Binding a nanobody to a helical patch on an Escherichia coli protein

A surface that mixes exposed hydrocarbon with charged and polar groups poses two chemical problems at once: a binder must cover the greasy side chains closely, without stripping water from polar atoms and leaving them unpartnered. The target here, a metal-binding protein from Escherichia coli or possibly one domain of it, offers such a surface on its helices and adjoining loops. The binder is a nanobody of 126 residues. Every structure described is a computed model, and every binding outcome is a prediction from such models, not a measurement.

Target: MKTGPLNESELEWLDDILTKYNTDHAILDVAELDGLLTAVLSSPQEIEPAQWLVAVWGGADYVPRWASEKEMTRFMNLAFQHMADTAERLNEFPEQFEQLFGLREVDGSELTIVEEWCFGYMRGVALSD

Starting nanobody: QVQLVESGGGLVQAGGSLRLSCAASGRTSGILLMGWFRQAQGKEREFVATIIIAFGNPYYTNSVKGRFTISRDDATNTVYLQMNSLKPEDTAIYYCAAGAADGFFFTRDEASFRYWGQGTQVTVSS

A model of the two together, with the target as the first chain:
């Protein structure tokens, strides 16, 4: 697994994959994914990888029928890389912590990214009882 | 921590069928993939089939596509390999394997699978 934060093309690819398999139940973009994974990492209960992977798509009925094995494995590897990077930043380098939405600034887009991040976070909180 | 127990191996005539089972027990909650590898005498162990727990997608090596079907019973933590139209070339020790979220995911690479069963012999007579 590659370490460190996802680069811009990797983030764009994740956005593209979330759009490609989008449903009314799935996470919309990487900002929402970041919120979800932050909540998973912050949970006092251990959240199993299969649980949050299914939650990205809104439930077992909505998981993608992946067009290729490479597409599926790339999604998993990038999601886990981001999760590992977020965990490292939360635990060891709090002054260097930057949420995904703070790295992307466009007219009006910053507010929308924050809302999406919060929706992802709330989805992740719902995995905990 | 995770124990995998295979069953269903044996001797079968070419063209016949067998169903392998792999029951997982112990701390199974972190498992993301389960699958089958095989090793023929004198050869390297090779990928046969895998299923992704979260997504349900099966993947197969080319030589078994259309003949083998991997499936999972969520209620029993059991993975099955239905082997049809068996050929003498399918003779091998079949190993159940399971992978966790602790590394890079290559669904066909042994390095992605932390847990291994003891193996079950499948012999296909001509």
């Amino acid at each position: 697994m590659k370490t460190g934060p996802l680069n811009e093309s990797e983030l764009e690819w994740l956005d593209d994959i979330l759009t490609k398999y989008n449903t009314d139940h799935a996470i919309l973009d990487v900002a929402e994914l970041d919120g979800l994974l932050t909540a998973v990492l912050s949970s006092p209960q251990e959240i199993e990888p299969a649980q949050w992977l299914v939650a990205v798509w809104g439930g077992a009925d909505y998981v993608p029928r992946w067009a290729s094995e490479k597409e599926m494995t790339r999604f998993m590897n990038l999601a886990f890389q981001h999760m590992a990077d977020t965990a490292e930043r939360l635990n060891e380098f709090p002054e260097q912590f930057e949420q995904l939405f703070g790295l992307r600034e466009v007219d009006g887009s910053e507010l929308t990214i924050v809302e999406e991040w919060c929706f992802g976070y709330m989805r992740g909180v719902a995995l905990s009882d | 921590q995770v124990q995998l127990v295979e069953s269903g191996g044996g001797l079968v005539q070419a063209g016949g069928s067998l169903r392998l089972s792999c029951a997982a027990s112990g701390r199974t909650s972190g498992i993301l993939l389960m699958g089958w590898f095989r090793q023929a005498q004198g050869k390297e162990r090779e990928f046969v089939a895998t299923i992704i727990i979260a997504f349900g997608n099966p993947y197969y090596t080319n030589s078994v596509k259309g003949r083998f079907t991997i499936s999972r019973d969520d209620a029993t933590n059991t993975v099955y390999l239905q082997m049809n139209s068996l050929k003498p070339e399918d003779t091998a020790i079949y190993y159940c394997a399971a992978g966790a979220a602790d590394g890079f995911f290559f669904t066909r690479d042994e390095a992605s699978f932390r847990y291994w069963g003891q193996g079950t012999q499948v012999t296909v007579s001509s």

Numbering runs sequentially along each chain and follows no antibody scheme. At the start, the binder's CDR1 loop lies against target E48, P49, A50 and F80. CDR2 covers a largely nonpolar patch around target L53, W66, M72 and M76, while CDR3 reaches target M1, E69, N77 and F80. Each trial edits the baseline, meaning the best design so far, and is compared with it.

1. All told, the T107V variant is predicted to bind the target more weakly. In CDR3, binder T107 forms a hydrogen bond with target E69. Valine has nearly the same shape and still touches E69, but has a methyl in place of the hydroxyl, so the lost hydrogen bond is the likely cost. The edit is dropped.

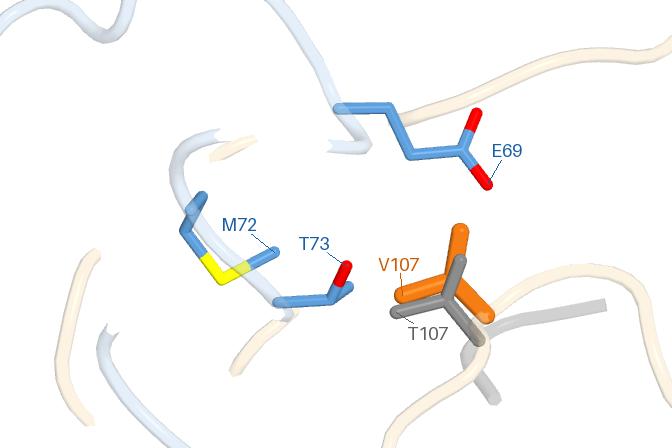
T107V beside target E69, M72 and T73, with the old side chain in gray, the new one in orange and target residues in blue. These views use one predicted model apiece and draw its polar contacts as dashes; the discussion ignores those that don't recur across predictions.

2. According to the prediction, the L32I/F104M variant binds better than the baseline. In CDR1, isoleucine keeps target P49 and F80 but exchanges A50 for M76. In CDR3, methionine meets target M1 and N77, as phenylalanine did. Binder I52 also gains target M76, and binder F105 gains T73. A closer nonpolar fit around M76 may explain the gain, though neither edit is tested alone. Both enter the baseline.

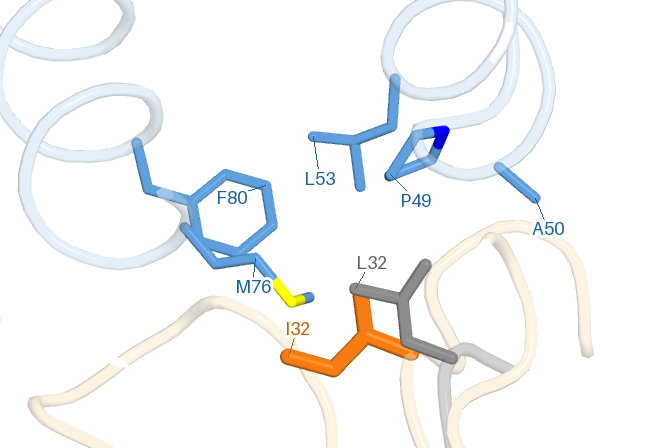
L32I with target P49, A50, L53, M76 and F80.

3. In the F55N variant, the predicted bond with the target is far weaker than in the baseline. The ring of binder F55, in CDR2, nestles among target L53, V63, W66, M72, F75 and M76. With asparagine, the complex cannot be modelled reliably. A small polar amide presumably neither fills this hydrophobic pocket nor repays the cost of shedding its water. F55 stays.

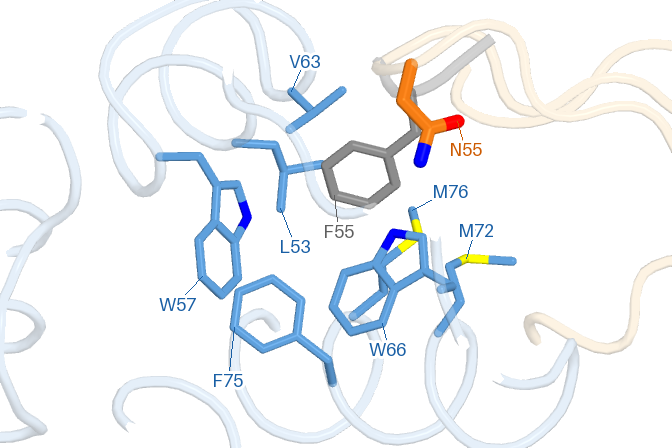
F55N, laid onto the earlier design's pose, with target L53, W57, V63, W66, M72, F75 and M76.

4. What the S29Q/F55N/N57R/F105R variant does to predicted binding is reduce it sharply, leaving no dependable placement. In the baseline, binder S29 hydrogen-bonds to target E46 and touches E48, N57 grazes target W66, and F105 lies against target T73 and M76. F55N alone is enough for such a loss, so the other edits cannot be judged. None is kept.

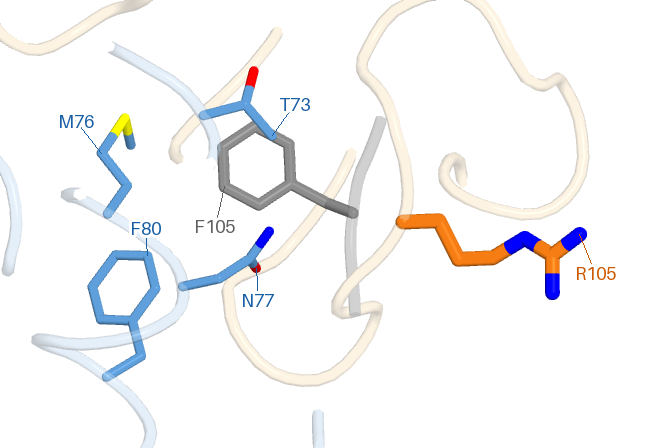
F105R, laid onto the earlier design's pose, with target T73, M76, N77 and F80.

5. All told, the R108I variant is expected to bind more weakly. Binder R108, in CDR3, forms a salt bridge with target E69; isoleucine keeps the contact but cannot pair with the charge. The loop also rearranges, with binder F106 taking over target T73 and the backbone hydrogen bond to N77 from F105, which loses M76 too. Either change could contribute, and arginine is retained.

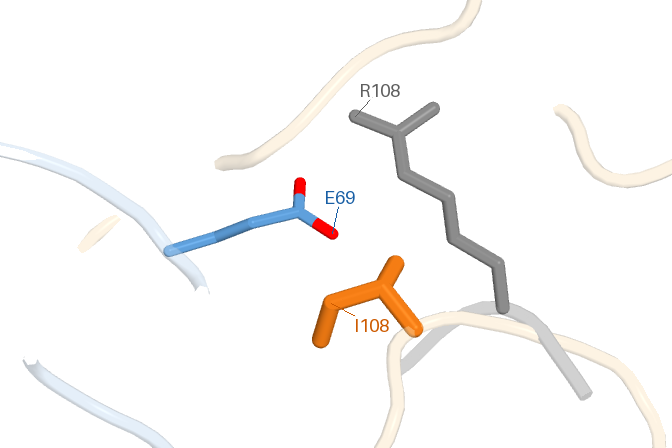
R108I with target E69.

6. According to the prediction, the N57E/A101P/F105L/T107V variant binds better than the baseline. Binder L105 keeps target M76 and the backbone hydrogen bond to N77, and its packing moves from T73 to N77 and F80. Binder P101 meets target F80 as alanine did and may stiffen CDR3, while E57, like asparagine, only skims target W66. V107 again gives up the hydrogen bond to target E69, so an edit unfavorable alone can be part of a favorable set. No single edit can be credited, and all four are carried forward.

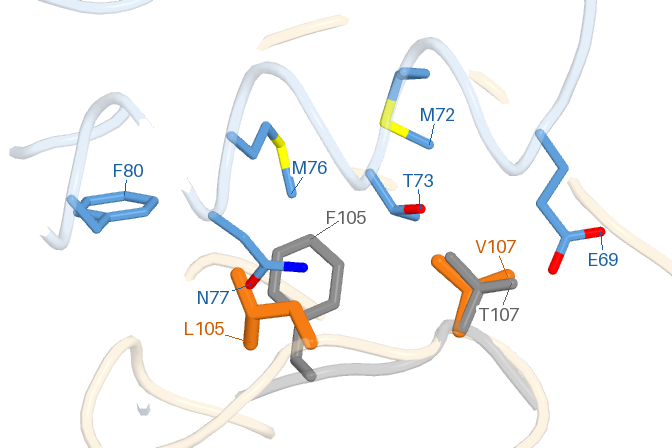
F105L and T107V with target E69, M72, T73, M76, N77 and F80.

7. In the S29R/L105H variant, the modelled bond with the target is much weaker than in the baseline. In CDR1, R29 trades the serine's hydrogen bond to target E46 for a salt bridge with E48. In CDR3, the more polar H105 loses target M76, N77 and F80, including the backbone hydrogen bond, and only brushes T73. That loss probably outweighs an exposed ion pair, although the edits are not separated. Both are discarded.

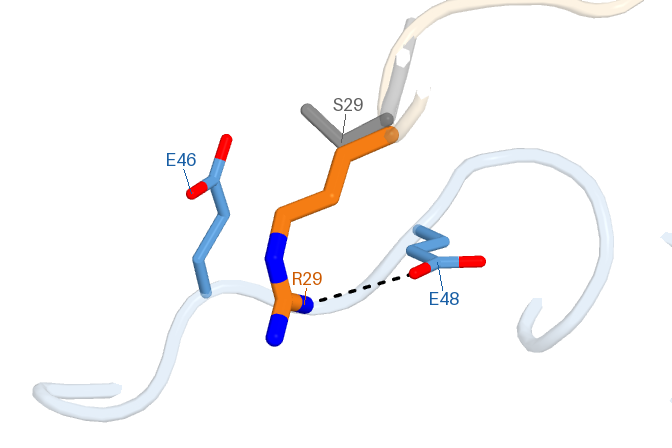
S29R with target E46 and E48.

8. What the S29F/G30S/P101Y/L105Y variant does to predicted binding is reduce it greatly. Binder F29 spreads along target E46 to P49 but lacks the serine's hydrogen bond, and S30 touches P49 as lightly as glycine did. Binder Y101 adds target P49 to F80, whereas Y105 keeps F80 and the backbone bond to N77 but loses M76. Wider contact at the rim seems not to compensate for uncovering M76, though any of the edits could be responsible. The baseline stands.

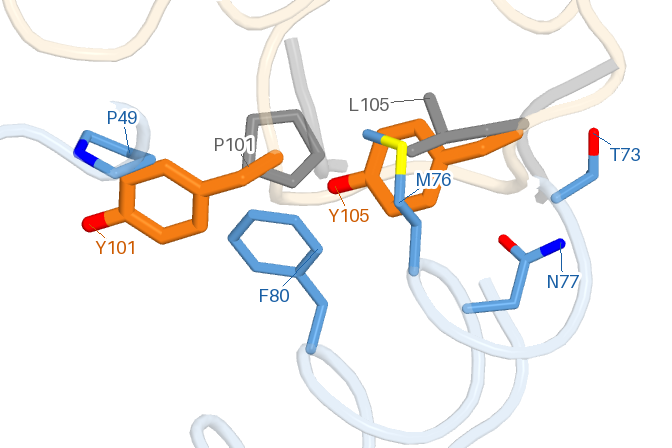
L105Y and P101Y with target P49, T73, M76, N77 and F80.

9. All told, the G30S/I32N/A54D/P101F variant is predicted to bind far more weakly, and its position on the target becomes uncertain. In the baseline, binder G30 skirts target P49, I32 covers P49 and F80, A54 meets A50 and L53, and P101 rests on F80. An amide and a carboxylate are plausibly ill suited to these nonpolar partners, and phenylalanine may crowd F80. The causes cannot be separated, and the set is dropped.

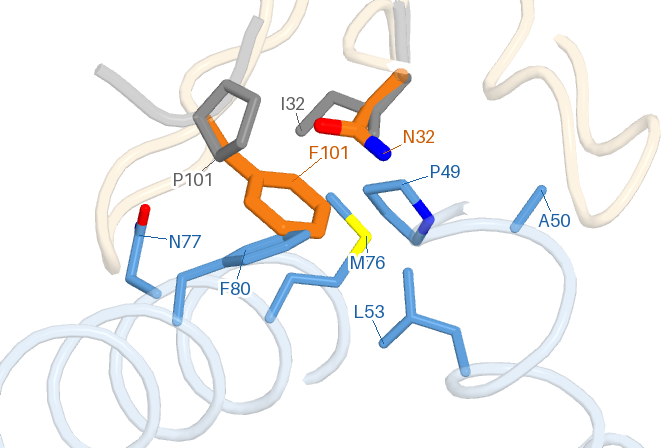
P101F and I32N, laid onto the earlier design's pose, with target P49, A50, L53, M76, N77 and F80.

10. According to the prediction, the A54M/F55L/P101W/V107Y variant binds far worse than the baseline, again without a credible docked model. The edits enlarge the binder residues facing target A50 and L53 (position 54), F80 (101) and E69 (107), while removing the aromatic ring from the pocket at 55. Hydrophobicity is largely preserved, which suggests that shape matters too. None is adopted.

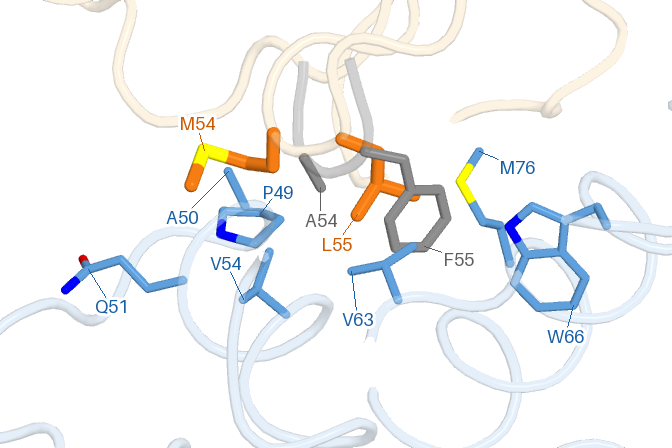
F55L and A54M, laid onto the earlier design's pose, with target P49, A50, Q51, V54, V63, W66 and M76.

11. In the G103I variant, the computed bond with the target is weaker than in the baseline. Binder G103, in CDR3, lightly touches target M1 and N77, and isoleucine retains only the faint contact with M1. Such marginal contacts explain little; glycine may allow a backbone conformation that a branched residue resists. G103 stays.

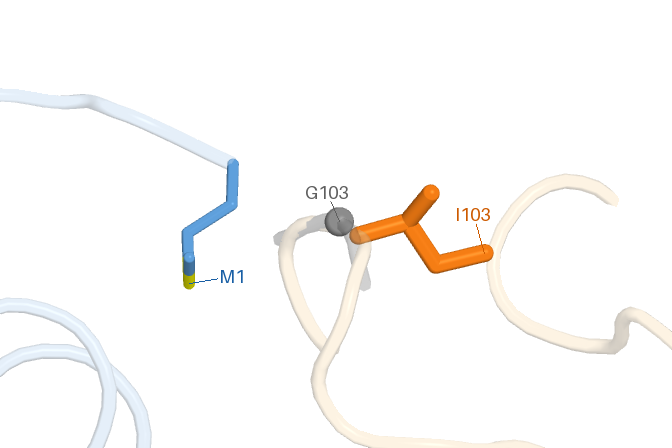
G103I with target M1.

12. What the M104T variant does to predicted binding is essentially nothing. Binder M104 lies against target M1 and N77, whereas threonine forms a hydrogen bond to the backbone of M1. At the end of the target chain, a polar contact apparently can stand in for a nonpolar one. With no gain, the baseline keeps methionine.

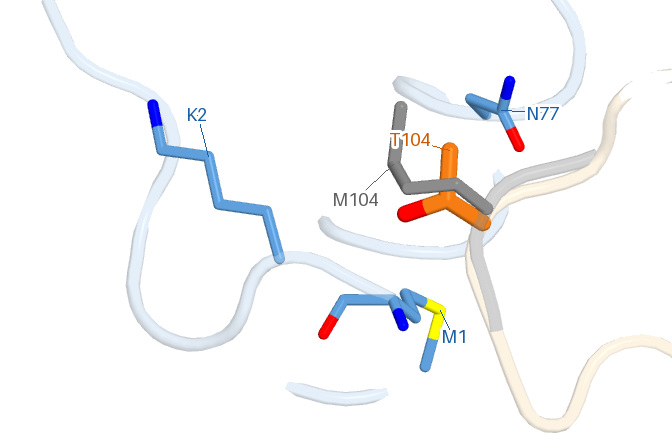
M104T with target M1, K2 and N77.

13. All told, the R108K variant is expected to bind more weakly. Lysine preserves both the contact and the salt bridge with target E69, so the contacts do not explain the loss. Since isoleucine also falls short, arginine's flat guanidinium group, with its several hydrogen-bond donors, may offer more than charge alone. R108 is kept.

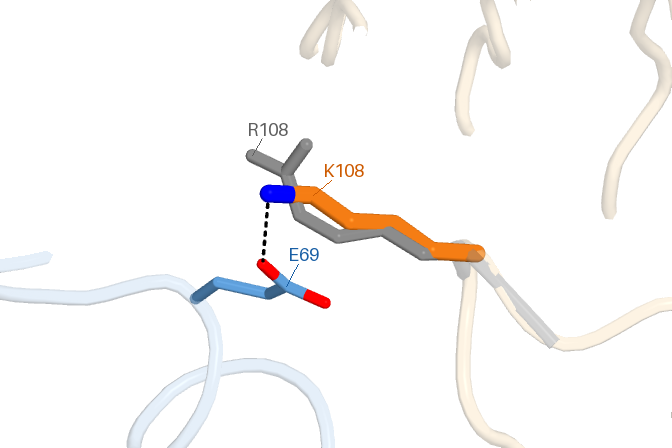
R108K with target E69.

14. According to the prediction, the F113Y variant binds better than the baseline. Neither residue at this CDR3 position makes lasting contact with the target. Elsewhere, binder L105 gains target T73 and loses F80, and binder F55 loses L53. These shifts do not account for the improvement; the added hydroxyl may act indirectly by helping to position the loop. The edit joins the baseline.

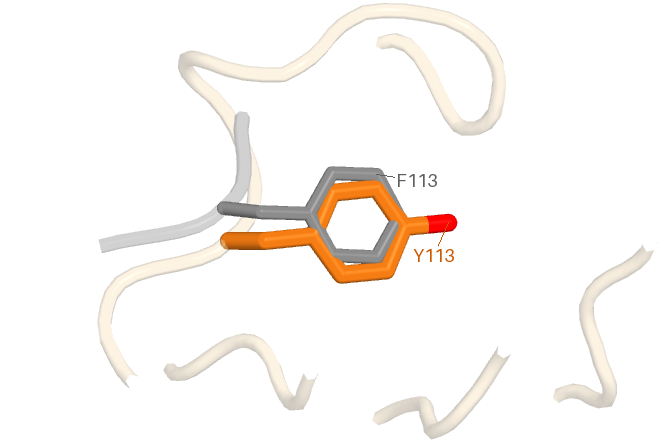
F113Y, with no target residue close enough to be drawn.

15. In the G103I/M104T variant, the predicted bond with the target is far weaker than in the baseline. Binder G103 had grazed target M1 and N77, and M104 had lain against M1, K2 and N77. Neither replacement holds a contact, the nanobody shifts, and binder L105 loses target T73. On the previous baseline these edits were separately unfavorable and neutral, so threonine may be tolerated only while glycine shapes the loop. Both are rejected.

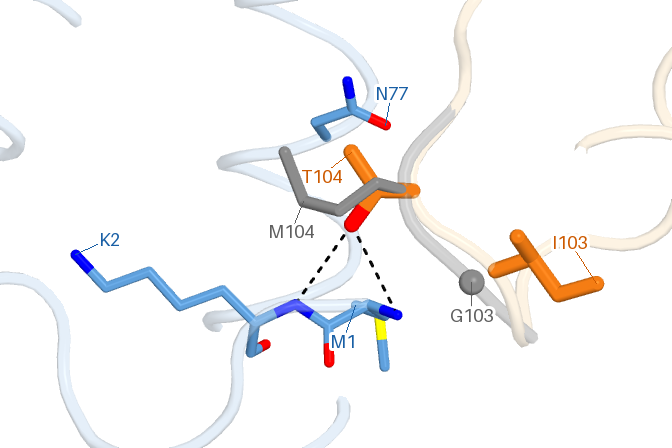
G103I and M104T with target M1, K2 and N77.

16. What the E57N/P58T variant does to predicted binding is next to nothing. In CDR2, binder E57 skims target P64 and W66, and asparagine only W66. Position 58 stays clear of the target with either residue, while binder F55 regains target L53. These peripheral positions appear tolerant, which suggests that N57E contributed little in trial 6. The baseline is unchanged.

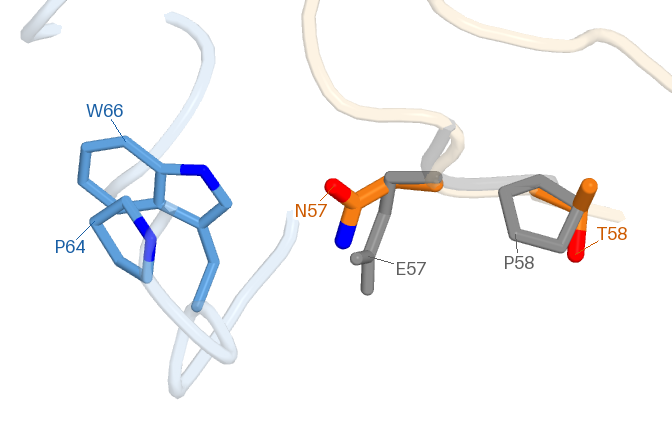
E57N and P58T with target P64 and W66.

17. All told, the S29D/L105R variant is predicted to bind far more weakly, with no trustworthy arrangement of the complex. Aspartate replaces a binder serine that touches target E48, inviting repulsion. Arginine puts a charge where binder L105 covers target T73 and M76 and anchors its backbone to N77. Either could be responsible, and neither is kept.

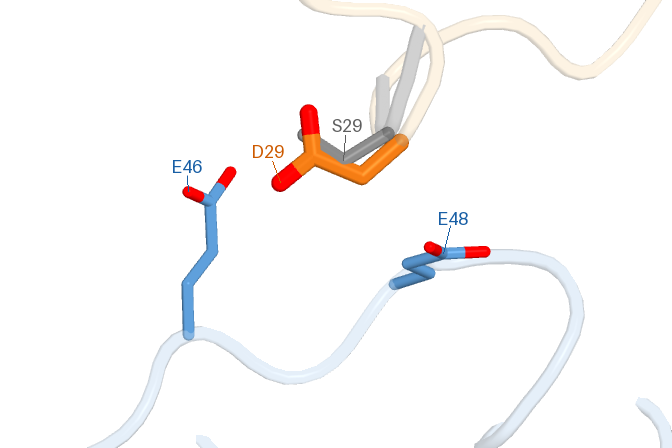
S29D, laid onto the earlier design's pose, with target E46 and E48.

The best design overall is that of trial 14, carrying L32I, N57E, A101P, F104M, F105L, T107V and F113Y. It is predicted to bind far better than the starting nanobody, and its interface is modelled with confidence.

Final nanobody: QVQLVESGGGLVQAGGSLRLSCAASGRTSGIILMGWFRQAQGKEREFVATIIIAFGEPYYTNSVKGRFTISRDDATNTVYLQMNSLKPEDTAIYYCAAGAPDGMLFVRDEASYRYWGQGTQVTVSS

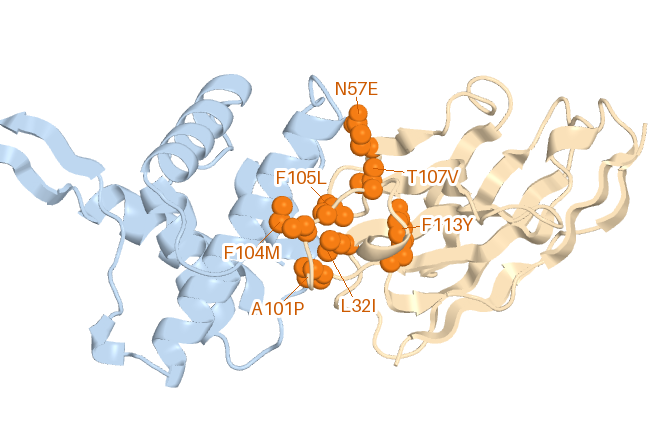
The final complex, with the target in pale blue, the binder in pale orange and side chains that differ from the start as orange spheres.

The predictions favor a closely fitted nonpolar core. Binder F55 supplies an aromatic ring to the pocket of target V63, W66, M72, F75 and M76, and binder I32, I52 and L105 converge on M76. Compact residues at binder 54 and 101 meet target A50 and L53, and F80, respectively. Beside this core, the favored polar links are the backbone hydrogen bond from binder 105 to target N77 and an arginine at 108 paired with target E69, which binder Y59 and V107 also flank. Glycine is preferred at 103 and tyrosine at 113, despite little or no direct contact, while 57, 58 and 104 allow some variation.

The predictions most directly disfavor asparagine at binder 55, isoleucine or lysine at 108, and isoleucine at 103. Polar residues at 32, larger or charged ones at 54, and aromatic ones at 101 appear only in unfavorable combinations, so those cautions are less certain. The same holds for arginine, histidine or tyrosine at 105, each always accompanied by replacement of S29; the modelled preference is to keep serine at 29 and leucine at 105.